# A nanobody against a DUF952 protein, mutation by mutation

The target, a DUF952 domain-containing protein from Cyanophyceae: MLFHIVESTNWAAAKERGMYEPDSLAAEGFIHLSKEQQVSGTVERFYKGRSDLVILEIDPKLLQASLCYDQVPGHGVFPHLYGPLNLEAVVRVWTIDSFFDSLNQHK

The starting binder, a 123-residue nanobody: QVQLVESGGGLVQAGGSLRLSCTASGRTSGILVMAWFRQAPGKERDRVSAIYVAVGSPWYHDSVKGRFTISRDNAKNTVYLQMNSLKPEDTAVYYCAATVKSESSYTQPELYWGQGTQVTVSS

Structure prediction before any mutation:
């Protein structure tokens, strides 16, 4: 499974539109995704202390756009989605806390 | 390697239309995104439109939405930009660009550029 961190208001707007197209897709040409083990580092780097976020759980087999694993200098290999995220690929939505609680239960 | 060749630029009066073409050759199976950029003198190069190849979805900058249409002919490895209702502020060099998956595993995709084609819109 892959993951994406997003503001809860932006996710609500995407559900209204029927497709997720964040500003970063236009600006960078892709949507940044995370492997499970990368979510902690991404939250710490960019979203520390935020309470207005959700984590999308994504089945990569259901993605319509091209998925590539790209080197991010200084941070390793990350999944990048080259196009809009089709909502059928989102199989679960987590709060930040519920996501990390789930990881701790599997230690 | 991917090579991009643009055509279709020229001089047109305001309100007129032009159709740009960009033909890709070389390692075209690795193309992820094809896009049009434009650069006016003294300005940065700005993305105007793009097409996400796997899904065929277009994207448009707000300044051209409703006036410009991007399309792709997969058999010819060609994208088109149909530009209608042209304005003097659309005057720029238009560049085709392609984002191409690297042959090396886990390397970042490479961005390839055409040579550009001049579009001039007179009042």
């Amino acid at each position: 499974m892959l993951f994406h961190i997003v503001e809860s208001t932006n996710w609500a707007a995407a559900k209204e539109r029927g497709m997720y197209e964040p500003d970063s897709l236009a600006a960078e040409g892709f949507i940044h995704l995370s492997k499970e083990q990368q979510v902690s580092g991404t939250v710490e780097r960019f979203y520390k202390g935020r309470s207005d976020l959700v984590i999308l759980e994504i089945d990569p087999k259901l993605l319509q756009a091209s998925l590539c694993y790209d080197q991010v200098p200084g941070h390793g290999v990350f999944p990048h989605l080259y196009g809009p995220l089709n909502l059928e690929a989102v199989v679960r939505v987590w709060t930040i806390d519920s996501f990390f609680d789930s990881l701790n239960q599997h230690k | 390697q991917v090579q991009l060749v643009e055509s279709g630029g020229g001089l047109v009066q305001a309100g007129g239309s032009l159709r740009l073409s960009c033909t890709a050759s070389g390692r075209t199976s690795g193309i992820l995104v094809m896009a049009w950029f434009r650069q006016a003198p003294g300005k940065e190069r700005d993305r105007v439109s793009a097409i996400y190849v796997a899904v065929g979805s277009p994207w448009y900058h707000d300044s051209v939405k409703g006036r410009f249409t991007i399309s792709r002919d997969n058999a010819k490895n060609t994208v088109y930009l149909q530009m209608n209702s042209l304005k003097p502020e659309d005057t720029a060099v238009y560049y085709c660009a392609a984002t191409v998956k690297s042959e090396s595993s886990y390397t970042q995709p490479e961005l390839y550029w055409g040579q550009g084609t001049q579009v001039t819109v007179s009042s």

The site includes the target's helical stretch from Leu25 to Glu28, strand residues Cys68 to Gln71 and Val77, and loop residues Gln64 to Ser66 and Tyr82 to Pro84. The binder starts with CDR1 against target Cys68 and Tyr82, CDR2 across the helix and loops, and CDR3 along the strand. Numbering is sequential along each chain and follows no antibody scheme.

All structures and binding changes here are computational predictions, unconfirmed by measurement. Each step mutates the working design, the best binder so far, and is compared with it.

## Step 1: Y52Q

Here Y52Q is predicted to lower binding sharply. Binder Tyr52, in CDR2, rests against target Leu25, Gly83 and Pro84, a surface suited to a broad ring. The glutamine variant cannot be placed reliably, so its contacts are unknown, but a flexible polar chain plausibly covers this patch poorly. Tyr52 stays.

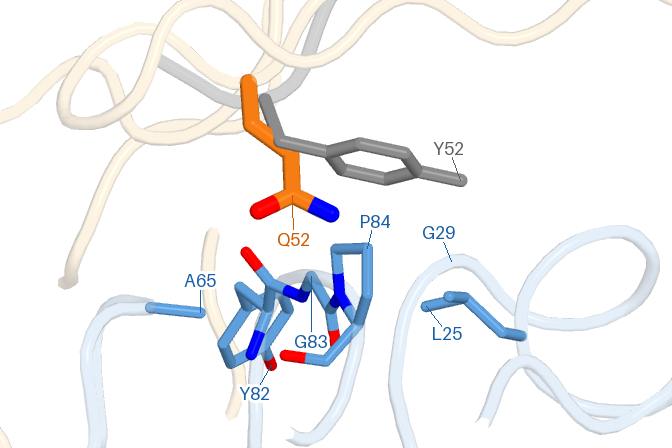
Y52Q laid onto the earlier pose, with the old side chain gray, the new one orange and target residues, including Leu25, Gly83 and Pro84, blue. Each close-up shows one of several predicted models, with close polar atoms joined by dashes; some don't hold up in repeat predictions, and the text doesn't count them.

## Step 2: T99I

After T99I, the binder is expected to gain affinity. Threonine at this CDR3 position only grazes target Tyr82, whereas isoleucine settles against it. Both branch at the beta carbon, but isoleucine is larger and has no hydroxyl, which probably gives the aromatic ring a better nonpolar partner. T99I enters the working design.

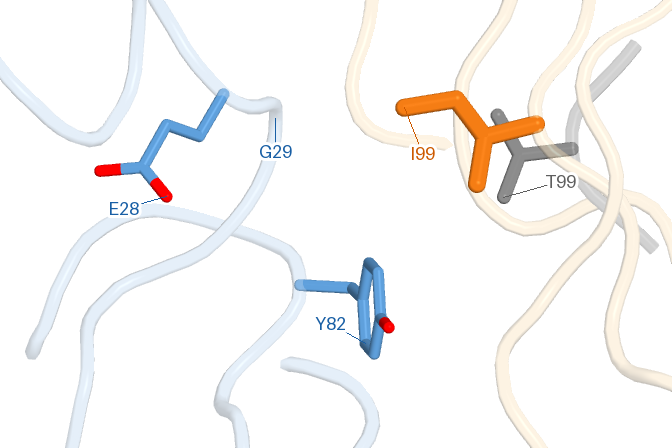
T99I with target Glu28, Gly29 and Tyr82.

## Step 3: V33L

V33L is predicted to be detrimental to binding. Valine in CDR1 sits against target Tyr82, while the longer leucine only brushes Tyr82 and Gly29. Binder Tyr52 gains hydrogen bonds to the target backbone at Leu25 and Gly29 but leaves Pro84, and binder Pro109 loses target Tyr82. The bulkier residue seems to unsettle the surrounding fit, and Val33 is kept.

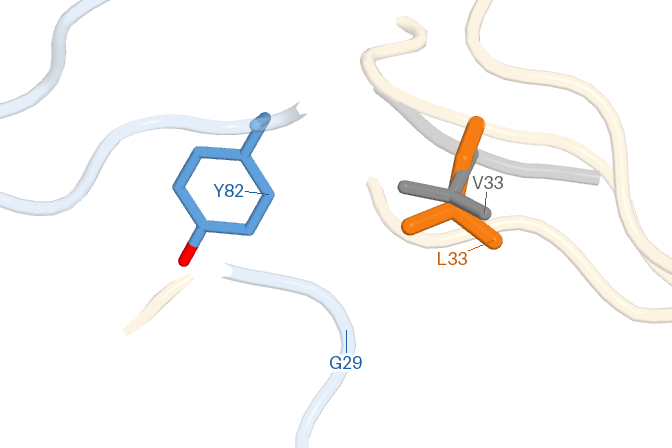
V33L with target Gly29 and Tyr82.

## Step 4: G56N+S104F

G56N+S104F improves predicted affinity. Neither position 56 in CDR2 nor position 104 in CDR3 touches the target consistently, before or after, so contacts do not explain the gain. An effect on loop shape is possible, and neither mutation can be credited alone. Both are carried forward.

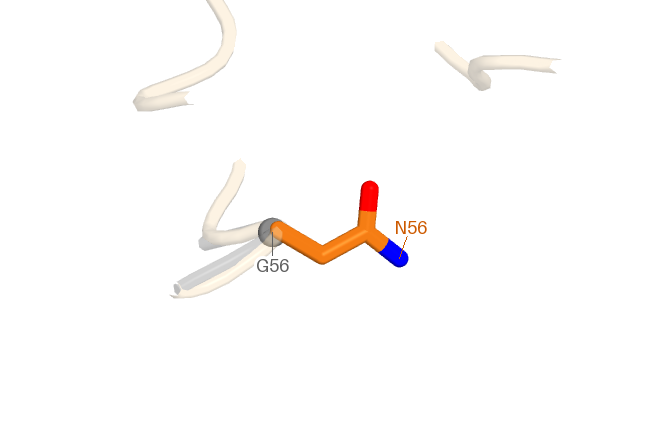
G56N, with no target residue near enough to draw.

## Step 5: Q108N+P109R

Here Q108N+P109R greatly lowers modelled binding. In CDR3, Gln108 lies against target Pro73, and Pro109 against target Asp70 and Tyr82. The shorter asparagine merely skims target Gln71. Arginine forms a salt bridge with target Glu28 and meets Phe30 and Tyr82, while binder Arg47 loses target Ala27.

A new salt bridge is thus no guarantee of improvement. Losing proline's backbone restraint may outweigh it, though the two mutations are not separated. Neither is kept.

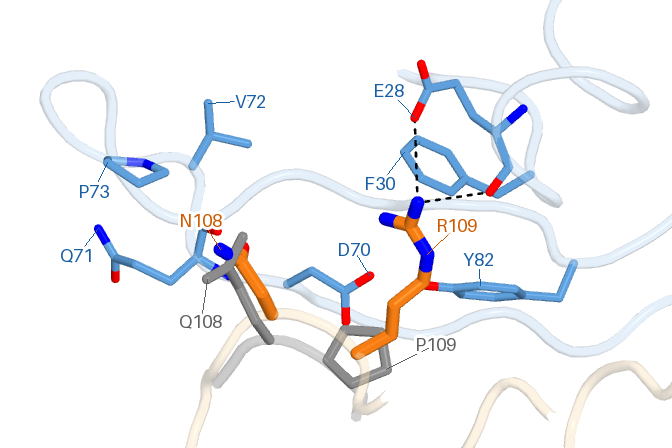
Q108N+P109R with target residues including Glu28, Phe30, Asp70, Gln71, Pro73 and Tyr82.

## Step 6: S102G

After S102G, the binder shows a computed gain in affinity. This CDR3 position has no lasting target contact with either residue, but binder Thr107 gains a backbone-to-backbone hydrogen bond with target Gln71. Glycine permits backbone angles that serine disfavors, which may let the loop lie more comfortably along the strand. S102G joins the working design.

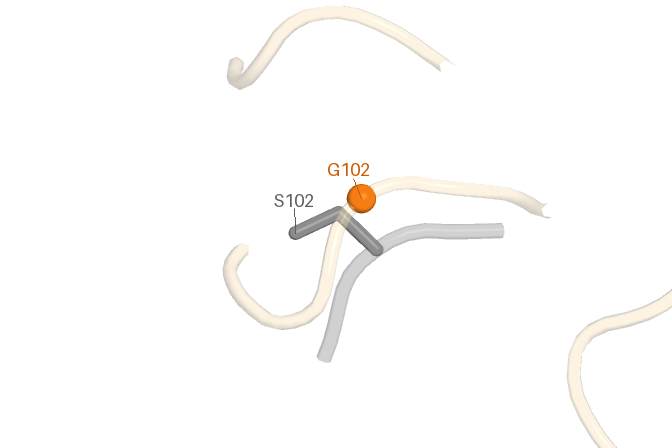
S102G, with no target residue within drawing range.

## Step 7: T107S+P109L

T107S+P109L is expected to be strongly detrimental to binding. In the working design, CDR3 Thr107 bonds to target Gln71 through the backbone, and Pro109 leans on target Asp70. The variant has no trustworthy bound arrangement. Serine could in principle make the same bond, and proline is again replaced, so suspicion falls on P109L, without proof. Both mutations are dropped.

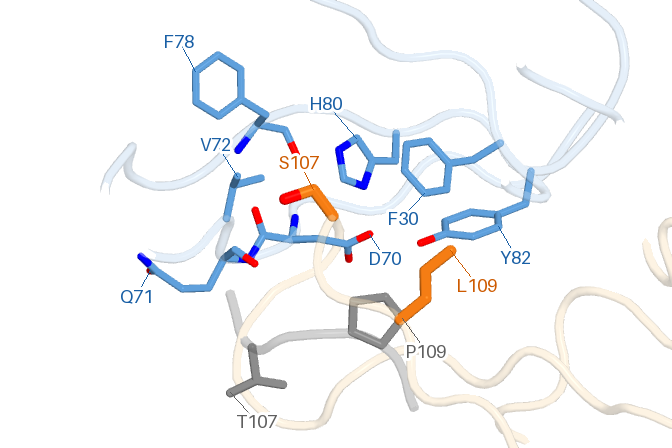
T107S+P109L laid onto the earlier pose, with target residues including Asp70, Gln71 and Tyr82.

## Step 8: Y52D

Y52D severely weakens predicted affinity. The CDR2 tyrosine now touches target Tyr82 as well as Leu25, Gly83 and Pro84, whereas the aspartate variant's placement is uncertain. Like glutamine, aspartate removes the ring, and it would also bring a charge that is costly to bury on a largely nonpolar patch. Tyr52 remains.

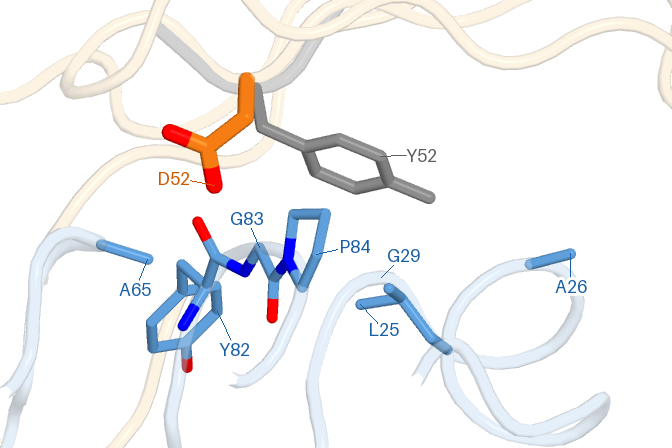
Y52D laid onto the earlier pose, with target residues including Leu25, Tyr82, Gly83 and Pro84.

## Step 9: L32Y

Here L32Y lowers computed binding by a wide margin. Leu32 in CDR1 nestles against target Cys68 and Tyr82, pairing an aliphatic side chain with a sulfur-bearing one and a ring. Tyrosine may be too long and rigid for that space, although the variant's pose is too uncertain to show this. Leu32 is retained.

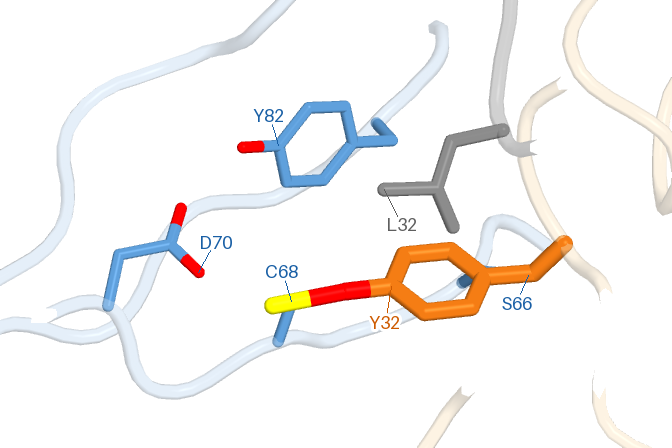
L32Y with target Ser66, Cys68, Asp70 and Tyr82.

## Step 10: Y106N

After Y106N, predicted affinity is about level with the working design. Tyr106 in CDR3 lies against target Tyr69 and Val77 and shares a backbone hydrogen bond with Tyr69. Asparagine keeps that bond and the Val77 contact but gives up the packing against Tyr69. The ring therefore looks dispensable. With nothing gained, Tyr106 stays.

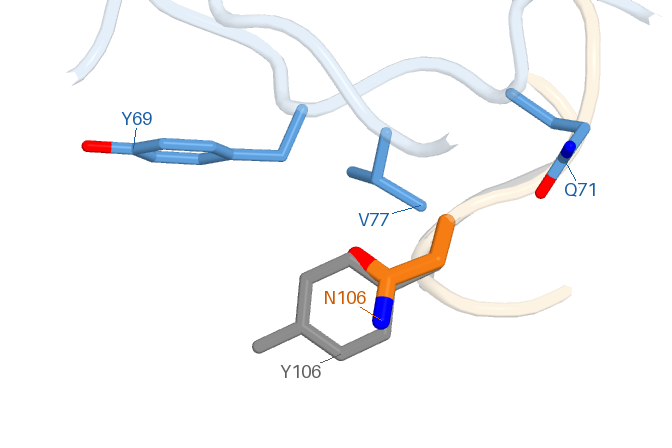
Y106N with target Tyr69, Gln71 and Val77.

## Step 11: W59M

W59M is modelled as highly detrimental to binding. Tryptophan and methionine at this CDR2 position both contact target Ala26. Elsewhere, binder Tyr52 gains a hydrogen bond to the backbone of target Leu25, and binder Thr107 loses its bond to target Gln71. These shifts do not readily explain so large a loss. Perhaps the flat, rigid indole covers the helix better than a flexible chain. Trp59 is kept.

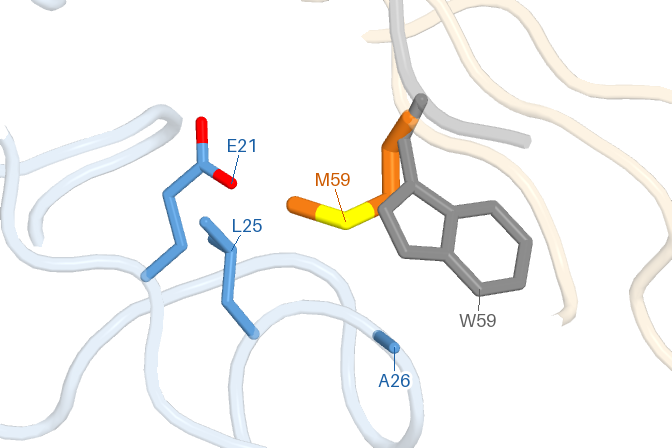
W59M with target Glu21, Leu25 and Ala26.

## Step 12: Y52W

Y52W leaves expected affinity roughly as it is. Tryptophan keeps target Leu25, Tyr82 and Gly83, trades Pro84 for Ala26 and Gly29, and hydrogen-bonds to the Gly29 backbone. Meanwhile binder Val33 loses target Tyr82, and binder Ala54 loses target Ala65 and Ser66.

The gains appear to be offset by the neighbors' losses. Set beside glutamine and aspartate, this suggests that the position needs an aromatic ring. The working design keeps tyrosine.

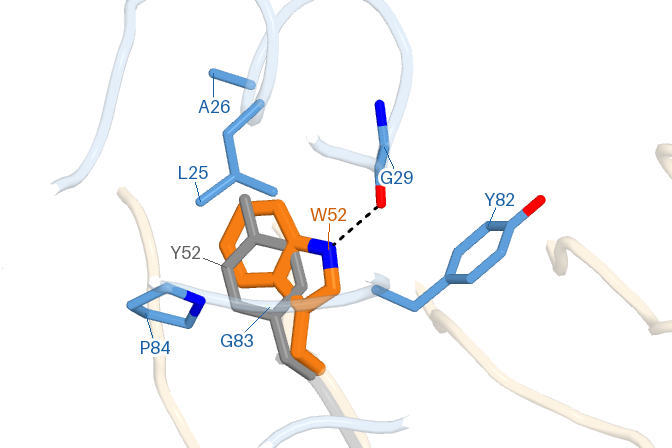
Y52W with target Leu25, Ala26, Gly29, Tyr82, Gly83 and Pro84.

## Step 13: V33H

Here V33H is predicted to lower binding steeply. Valine gives CDR1 a compact nonpolar contact with target Tyr82, and no dependable complex emerges with histidine. Histidine is larger, as leucine is, and also polar, so both results are consistent with a tight, hydrophobic space. Val33 remains.

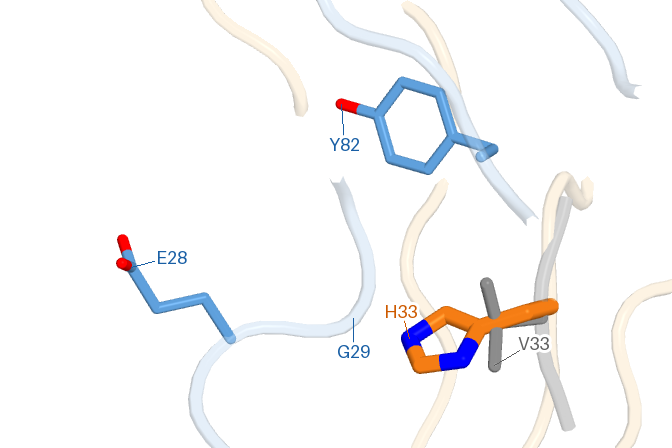
V33H with target Glu28, Gly29 and Tyr82.

## Step 14: L32M+Y106H

After L32M+Y106H, the binder shows a large predicted loss in affinity. Methionine in CDR1 keeps target Cys68 and Tyr82 and adds Ser66. Histidine in CDR3 keeps target Val77 but loses both the packing and the backbone bond with Tyr69.

The effects spread: binder Tyr52 leaves target Tyr82, binder Thr107 loses its bond to target Gln71, and binder Gln108 exchanges target Pro73 for a hydrogen bond to the Gln71 backbone. Either mutation or both could be responsible, and neither is adopted.

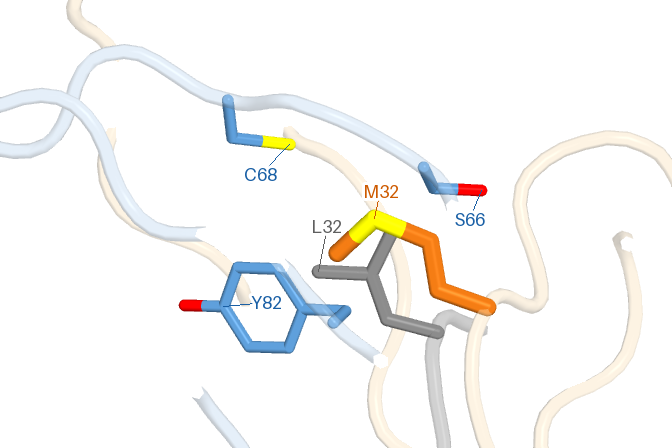
L32M with target Ser66, Cys68 and Tyr82.

## Step 15: L32I

L32I is computed to be very detrimental to binding. Isoleucine still meets target Tyr82 but touches Ser66 in place of Cys68. Binder Tyr52 also loses target Pro84, and binder Thr107 its bond to target Gln71. Leucine and isoleucine have the same size and differ in where they branch, so shape appears to matter beyond hydrophobicity. Leu32 stays.

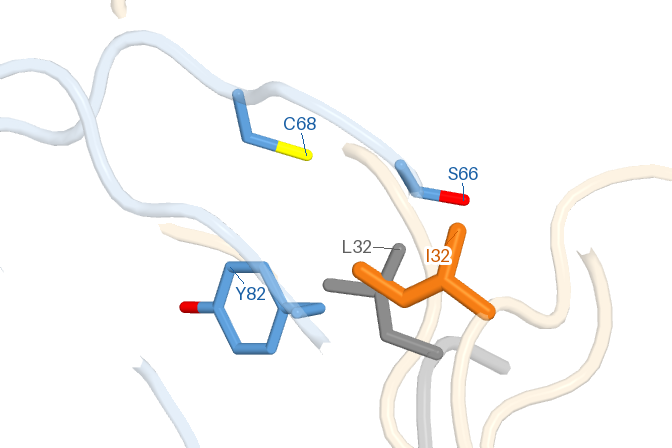
L32I with target Ser66, Cys68 and Tyr82.

## Step 16: L32F

L32F greatly weakens modelled affinity. Leucine's contacts with target Cys68 and Tyr82 give way to a complex that cannot be positioned with confidence. Phenylalanine lacks tyrosine's hydroxyl yet also fares badly, again pointing to shape as the likely constraint. The mutation is discarded.

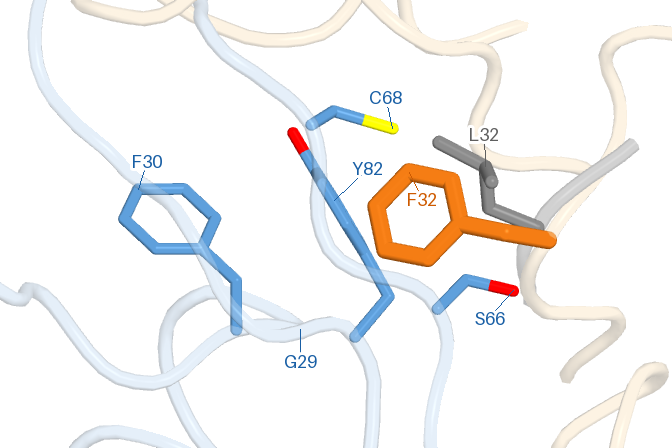
L32F laid onto the earlier pose, with target Gly29, Phe30, Ser66, Cys68 and Tyr82.

## Step 17: Y106F

Here Y106F keeps predicted binding about steady. Phenylalanine preserves the packing against target Tyr69 and Val77, so the hydroxyl seems unnecessary. The backbone bonds from binder position 106 to target Tyr69 and from binder Thr107 to target Gln71 both disappear, which cautions against explaining earlier outcomes by those bonds alone. Tyr106 is retained.

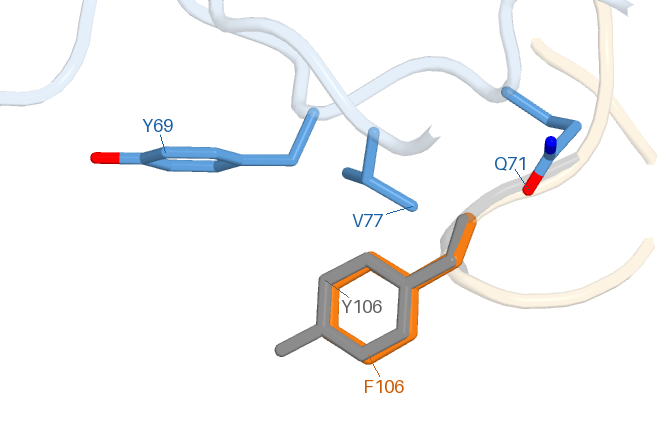
Y106F with target Tyr69, Gln71 and Val77.

## The final design: T99I+G56N+S104F+S102G

The best design overall: QVQLVESGGGLVQAGGSLRLSCTASGRTSGILVMAWFRQAPGKERDRVSAIYVAVNSPWYHDSVKGRFTISRDNAKNTVYLQMNSLKPEDTAVYYCAAIVKGEFSYTQPELYWGQGTQVTVSS

It is predicted to bind far better than the starting nanobody, and its interface is modelled with confidence. Of the mutated residues, only Ile99 is in steady contact with the target.

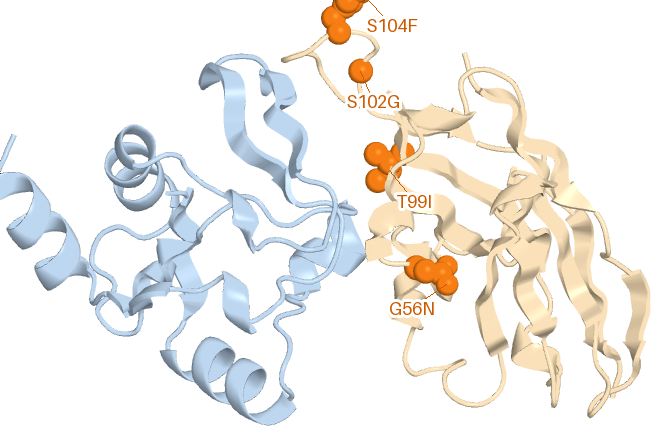
The final complex, with the target pale blue, the binder pale orange and side chains that differ from the start as orange spheres.

## What this target wants from a binder

The predictions favor close nonpolar packing around target Tyr82: leucine at binder position 32, which also reaches target Cys68, a compact valine at 33 and isoleucine at 99. In CDR2 they favor tyrosine or tryptophan at 52, over target Leu25 and Gly83, and tryptophan at 59, against target Ala26.

Along the target strand, they favor a CDR3 with Gly102 and with Thr107, Gln108 and Pro109 left in place, though those three are changed only in pairs. Binder Asn56 and Phe104 are likewise supported only as a pair. Position 106 is more forgiving, accepting tyrosine, phenylalanine or asparagine.

The predictions argue against aromatic rings or isoleucine at binder position 32, larger residues at 33, smaller polar or charged residues at 52, methionine at 59, and giving up the existing fit at 108 and 109 in exchange for a salt bridge.